Side-chain swaps in a minibinder against a Tubby C-terminal domain-containing protein

The starting design is a 75-residue minibinder that lays two helices against a Tubby C-terminal domain-containing protein from Paenibacillus. All structures and binding outcomes here come from computed models of the pair, not from measurement.

Target sequence: MKVYTYAPPKLKASAKRIVVRDETGAMACSFQRVYANKVVQAGNYLFDIDWSAQVDAYSPDGKLLFQCRKTTPWLGRPRFAVHCCDSLDSYPVTFTSWQKLAPSFEIIYDGQRFFIKKELLDRAAFMLGNQVLARWSFKPVDGFKARLEIEAECPIQEPEFFVALFHCLFHIGN

Starting binder sequence: GPEEEKQAIIAALLMYLNYVLTYKRELLAAYKEYRAKRPGLSGVNRRFVADQIRRTQGQIRFTKRVKRAVEALGQ

This is the structural model for those sequences.
């Protein structure tokens, strides 16, 4: 199991670059929230709602590897997608349950169907069937520090993938 | 012309503000239900939920105030 930690910005709408560290304290990756323009960013600050959002995740040498994007139609639920920047592939992240404090999703990634869920005050889980392959936590009892755990048997080992996905889905929100 | 552009901008702002209000009202109800279903909630977690309820109520009041101001601009 690999463990990573980061400190999200105090202001949720911040576009500040955040370093994600491994168990030795070394930079494993970094990410930032991206806005189309400063008007969108200001609106998110004023109303604390994320109409659109993007999380860009970078390798330690600064290469953009994954993006997770949220868009909101005027009618219906938000839409999410993970973009793999090396292959230019896009993978929709689809709600399986749209509940404000207990959402769940699925993603078909490289031919496999994964499930993602999080309840309020609990860890997010990335699963294949009933097997939990990764977890993400961001809780008051932890001082609001984020922790990412990736199991050795997970077919996806890039922390950049999980940070982009989990931060967009559960820190920015749905 | 300029008046039509103004009314289009006002309409878009009102659509956005109504979306925000609907979202926040649903969120508030969800937090209240979460707390009601968990009477054993305590410590930091209980304080967090209480803070979120209070914050969401304030955001609803603020958004209503902004909406009223935008409506007044359209008259």
């Amino acid at each position: 199991m690999k463990v990573y930690t980061y400190a999200p910005p105090k202001l949720k709408a911040s576009a500040k670059r955040i370093v994600v560290r491994d168990e030795t304290g070394a930079m494993a990756c970094s990410f930032q929230r991206v806005y189309a323009n400063k008007v969108v960013q200001a609106g998110n600050y004023l109303f604390d709602i994320d109409w659109s959002a993007q999380v860009d995740a970078y390798s330690p040498d600064g290469k953009l590897l994954f993006q997770c994007r949220k868009t909101t139609p005027w009618l219906g639920r938000p839409r999410f997608a993970v973009h793999c920047c090396d292959s230019l592939d896009s993978y929709p992240v689809t709600f399986t349950s749209w509940q404000k404090l207990a959402p769940s999703f699925e993603i078909i990634y490289d031919g496999q169907r994964f499930f993602i869920k999080k309840e309020l005050l609990d860890r997010a889980a990335f699963m294949l069937g009933n097997q939990v392959l990764a977890r993400w936590s961001f809780k008051p009892v932890d001082g609001f520090k984020a922790r990412l755990e990736i199991e050795a048997e997970c077919p996806i080992q890039e922390p950049e993938f999980f940070v982009a996905l989990f931060h967009c889905l559960f820190h920015i929100g749905n | 012309g300029p008046e039509e552009e103004k009314q289009a901008i006002i309409a878009a702002l009102l659509m956005y503000l109504n979306y925000v209000l609907t979202y926040k009202r649903e969120l508030l109800a969800a937090y209240k239900e979460y707390r009601a279903k968990r009477p054993g909630l305590s410590g930091v977690n209980r304080r967090f939920v209480a803070d979120q309820i209070r914050r969401t109520q304030g955001q609803i009041r603020f958004t209503k105030r902004v909406k009223r101001a935008v409506e007044a601009l359209g008259q």

The binder's first helix runs from the target's Trp74 and Trp51, past Phe47 and Ile49, to Leu101, Leu120 and Leu121. Along the way, binder Lys24 and Glu26 form salt bridges with target Asp48 and Lys100. The second helix also meets the target's Phe47, Asp48 and Leu121, and reaches Pro140 and Phe144. Each mutant is built on the running best and compared with it.

The first mutant changes binder leucine 27 to threonine, and computed binding is essentially unchanged. Leucine only grazes the target's Lys100 and Leu101, and threonine grazes Lys100 alone, so there was probably little to lose. The swap is not kept.

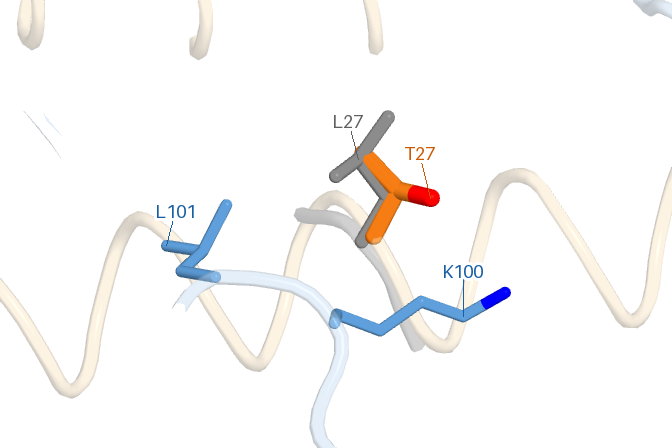
Leucine 27 to threonine beside target Lys100 and Leu101, with the old side chain gray, the new one orange and target residues blue. Only one of the repeated predictions is pictured each time, with dashes for its possible hydrogen bonds; the description keeps to bonds found in a majority of the models.

Swapping valine 66 to alanine, in the second helix, is predicted to be harmless. Both side chains rest on target Phe47, suggesting that a methyl group suffices here. With no gain, valine stays.

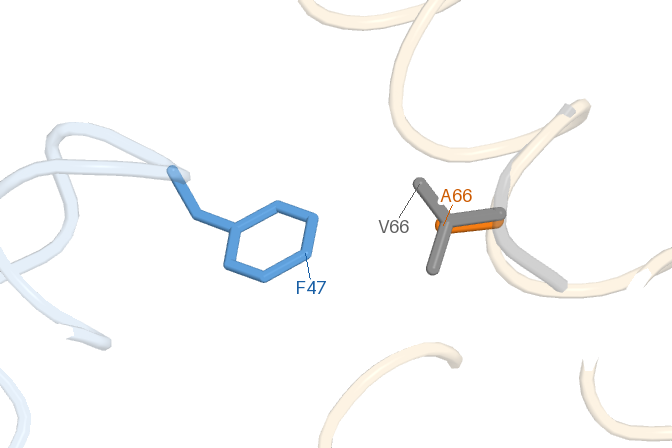
Valine 66 to alanine, with target Phe47.

With tyrosine 19 to histidine, in the first helix, predicted binding holds level. Tyrosine lies against target Ile49, Trp51 and Thr72, whereas histidine keeps Trp51 and trades the others for Trp74. The exchange appears to be even, and the starting design remains the running best.

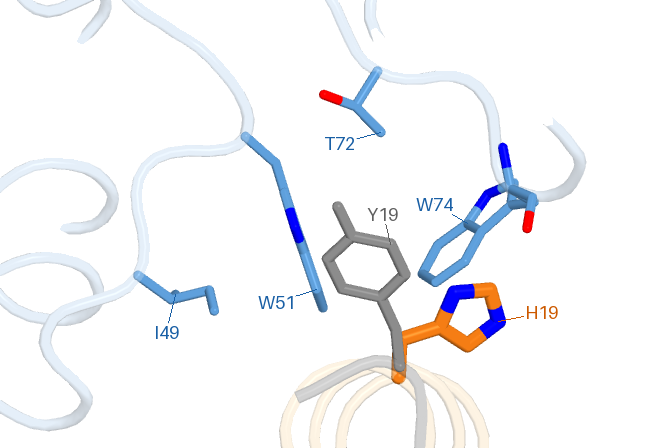
Tyrosine 19 to histidine among target Ile49, Trp51, Thr72 and Trp74.

Changing tyrosine 19 to tryptophan gives a better predicted binder. The new ring gives up target Ile49 but reaches Trp74 while holding Trp51 and Thr72. Its broad face plausibly spans these target tryptophans more fully than a single ring can. Elsewhere, binder Gln59 settles against target Asp48, and binder Lys24 loses its salt bridge to that residue. This mutant becomes the running best.

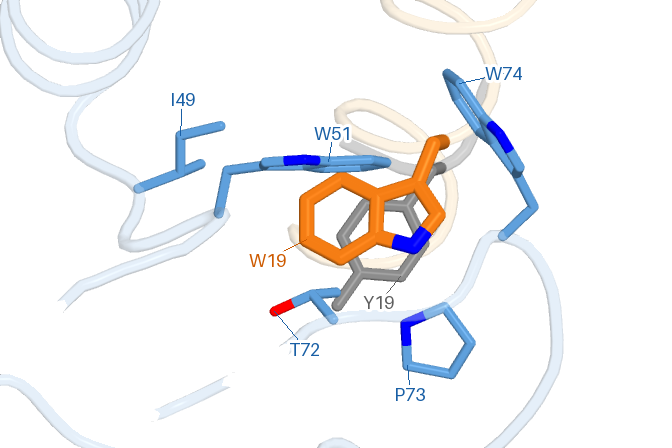
Tyrosine 19 to tryptophan among target Ile49, Trp51, Thr72, Pro73 and Trp74.

The next mutant combines leucine 17 to valine with tryptophan 19 to phenylalanine, and computed binding goes down. The shorter valine no longer holds steady contact with target Phe47, while phenylalanine picks up Ile49 but lets go of Trp74. Either loss of hydrophobic surface could be responsible, and neither swap is kept.

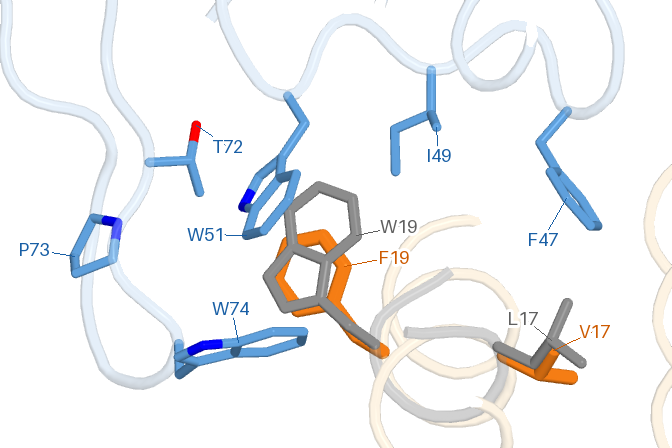
Leucine 17 to valine and tryptophan 19 to phenylalanine, with target Phe47, Ile49, Trp51, Thr72, Pro73 and Trp74.

Shortening glutamine 59 to asparagine, in the second helix, is computed to be favorable. Both amides sit against target Asp48 and hydrogen-bond to it. The visible difference lies at binder Lys24, which regains its salt bridge with Asp48 while losing a hydrogen bond to the backbone of target Phe47. The shorter amide may leave room for that charge pair. Asn59 joins Trp19 in the running best.

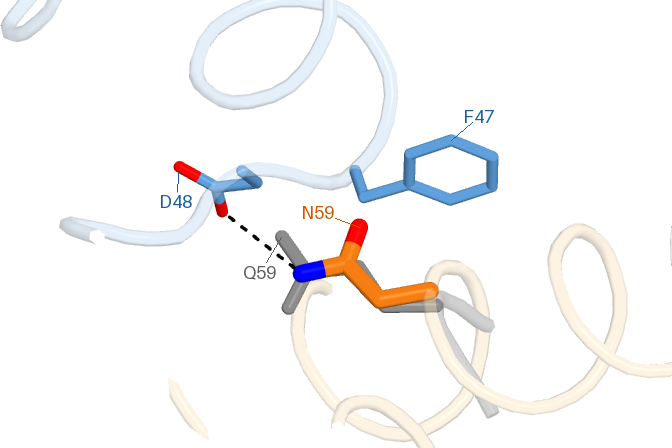
Glutamine 59 to asparagine, with target Phe47 and Asp48.

Replacing leucine 41 with glutamine, in the loop between the helices, makes no real difference to predicted binding. Either residue merely brushes target Leu121. A salt bridge appears between binder Arg38 and target Glu119, but brings no evident benefit, and Leu41 stays.

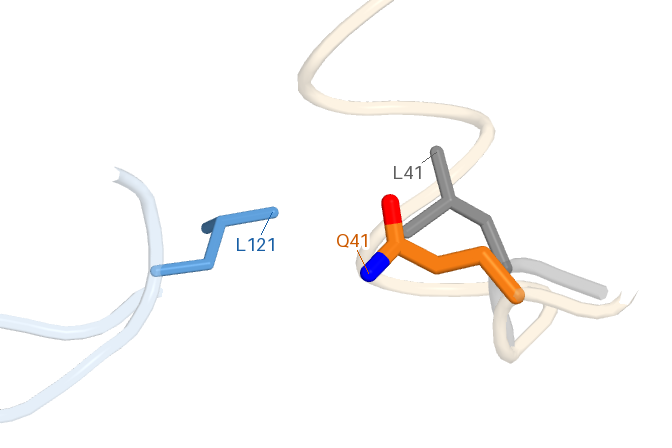
Leucine 41 to glutamine beside target Leu121.

A mutant carrying both tyrosine 16 to phenylalanine and phenylalanine 48 to leucine is predicted to bind better. Binder Phe16 touches target Phe47, Ile49, Trp51 and Trp74, just as the tyrosine does in the running best, and shedding a hydroxyl may suit such nonpolar surroundings. Binder Leu48 only skims target Leu121, where phenylalanine pressed on Leu121, Pro140 and Phe144.

Elsewhere, binder Tyr34 and Asn59 lose their hydrogen bonds to the target, and binder Arg55 comes up against target Asn174, near the like-charged Lys12. These contacts do not readily explain the gain, and neither swap can be credited alone. Both enter the running best.

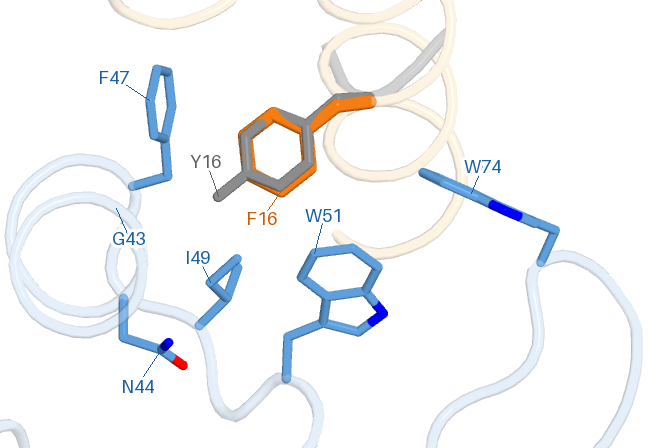
Tyrosine 16 to phenylalanine among target Gly43, Asn44, Phe47, Ile49, Trp51 and Trp74.

Made alone on this background, tryptophan 19 to phenylalanine yields a far poorer predicted binder. Tryptophan here touches target Ile49, Trp51, Thr72 and Trp74, and so does phenylalanine, so the local partners do not account for the drop. Farther away, binder Tyr31 and Tyr34 lose target Leu120, and binder Asn45 loses Leu121. The larger ring may help seat the whole binder. Trp19 is retained.

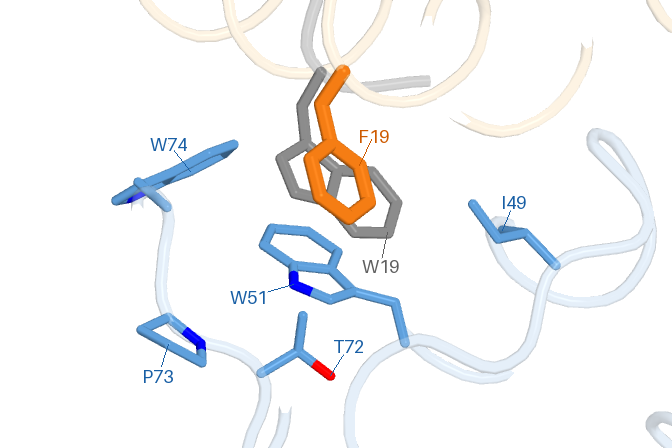
Tryptophan 19 to phenylalanine among target Ile49, Trp51, Thr72, Pro73 and Trp74.

The swap of tyrosine 34 to phenylalanine, late in the first helix, is predicted to be harmful. The ring keeps target Leu101 and Leu121 but loses Leu120, and binder Tyr31 and Asn45 also slip from this leucine patch. The hydrogen bond from Tyr34 to the Leu120 backbone is already absent in the running best, so the hydroxyl may matter for its reach and fit. Tyrosine stays.

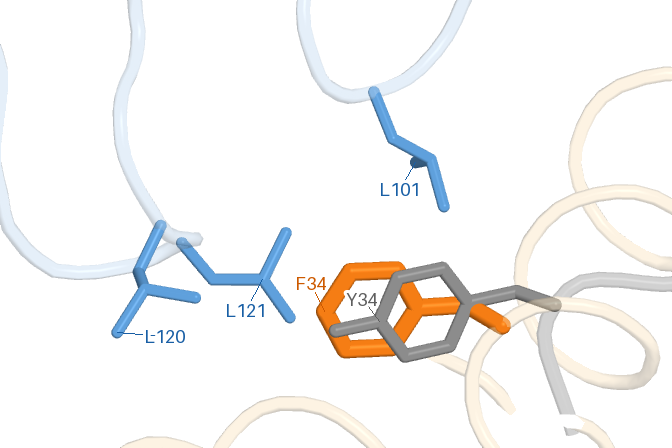
Tyrosine 34 to phenylalanine, with target Leu101, Leu120 and Leu121.

When asparagine 45 is lengthened to glutamine, computed binding falls. Both side chains lie on target Leu121 from the second helix, but binder Val20 loses target Phe47 and binder Arg55 leaves Asn174. The extra methylene may nudge the binder out of position, and the swap is dropped.

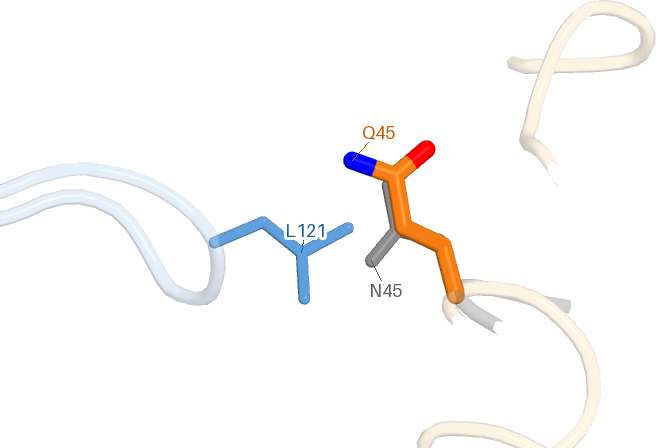
Asparagine 45 to glutamine beside target Leu121.

Changing threonine 63 to asparagine is computed to be strongly unfavorable. Threonine sits against target Phe47, which asparagine hardly reaches. Threonine's branched, methyl-bearing side chain probably suits an aromatic face much better than a polar amide does. Binder Asn59 recovers its hydrogen bond to target Asp48, but this does not compensate, and Thr63 remains.

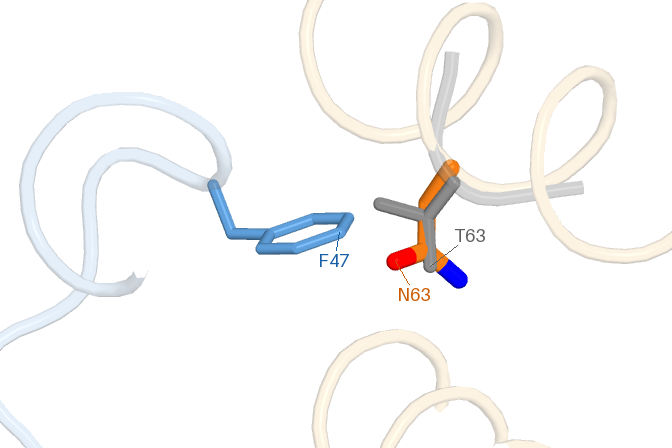
Threonine 63 to asparagine, with target Phe47.

Together, methionine 15 to tyrosine and arginine 55 to histidine are predicted to bind worse than the running best. Tyrosine rests on target Trp74, as methionine does. Histidine avoids arginine's close approach to target Lys12, but it loses Asn174 and offers Asp48 a hydrogen bond in place of a salt bridge. The lost charge pair is a plausible cause, though the swaps are not tested separately. Neither is kept.

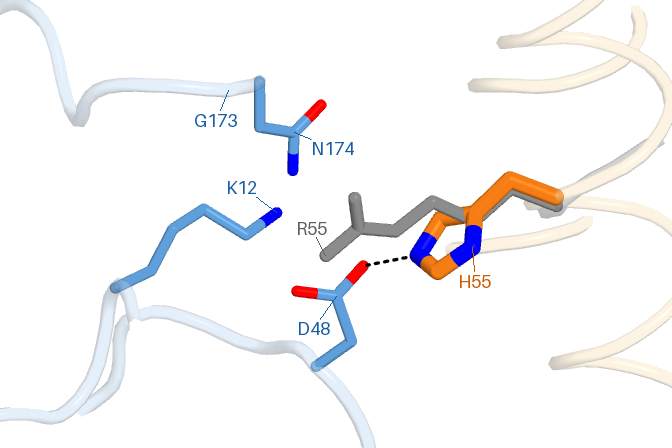
Arginine 55 to histidine, with target Lys12, Asp48, Gly173 and Asn174.

Swapping phenylalanine 62 to leucine, in the second helix, makes a poorer predicted binder. The aromatic ring lies on target Phe47, while leucine meets the neighboring Leu46 instead. Hydrophobic character alone seems insufficient without a shape that covers Phe47, and Phe62 stays.

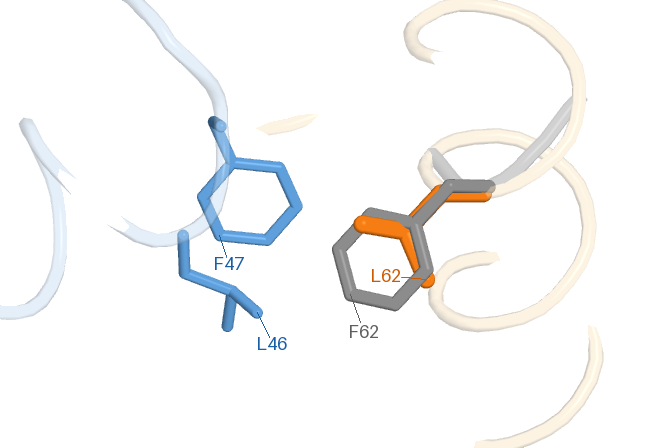
Phenylalanine 62 to leucine, with target Leu46 and Phe47.

Reversing a charge in the first helix, glutamate 26 to arginine, leaves computed binding about where it was. The salt bridge to target Lys100 gives way to a glancing contact. That pair apparently adds little, perhaps because water competes for both charges. The running best is unchanged.

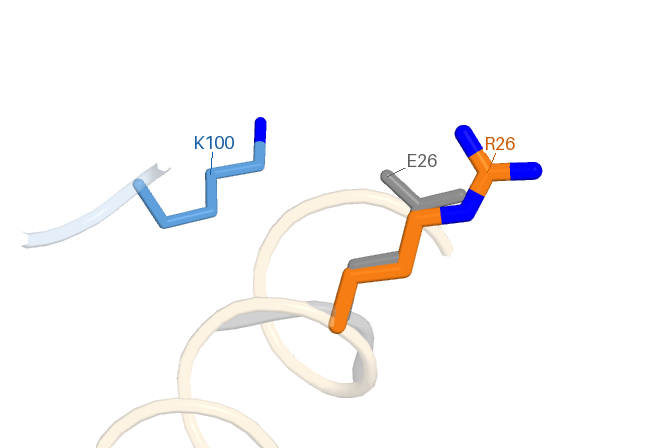
Glutamate 26 to arginine beside target Lys100.

The best design overall carries tyrosine 16 to phenylalanine, tyrosine 19 to tryptophan, phenylalanine 48 to leucine and glutamine 59 to asparagine. It is predicted to bind far better than the starting design, with a confidently modeled interface.

Final binder sequence: GPEEEKQAIIAALLMFLNWVLTYKRELLAAYKEYRAKRPGLSGVNRRLVADQIRRTQGNIRFTKRVKRAVEALGQ

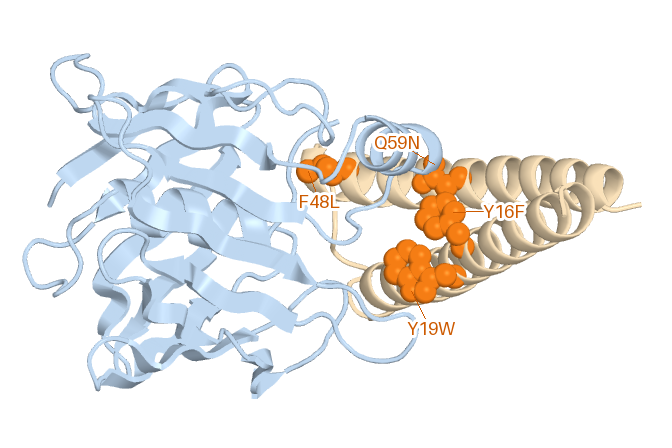
The whole final complex, with the target pale blue, the binder pale orange and the side chains that differ from the start shown as orange spheres.

The predictions favor a binder that covers three hydrophobic patches on this target. Around target Ile49, Trp51 and Trp74, they favor tryptophan at binder position 19, with an aromatic neighbor at 16. Target Phe47 is best served by the ring of binder Phe62 and the branched Thr63, with Leu17 and Val20 alongside. At target Leu101, Leu120 and Leu121, the preference is for tyrosine at binder position 34 and the short asparagine at 45. Among the polar contacts, target Asp48 appears to suit a short amide at binder position 59, accompanied by the positive charges of Lys24 and Arg55.

Binder positions 26, 27, 41 and 66 tolerate the swaps tried, and contact with target Pro140 and Phe144 seems dispensable. The changes the predictions disfavor are phenylalanine at 19 or 34, a longer amide at 45, leucine at 62 and an amide facing the target's Phe47 from position 63.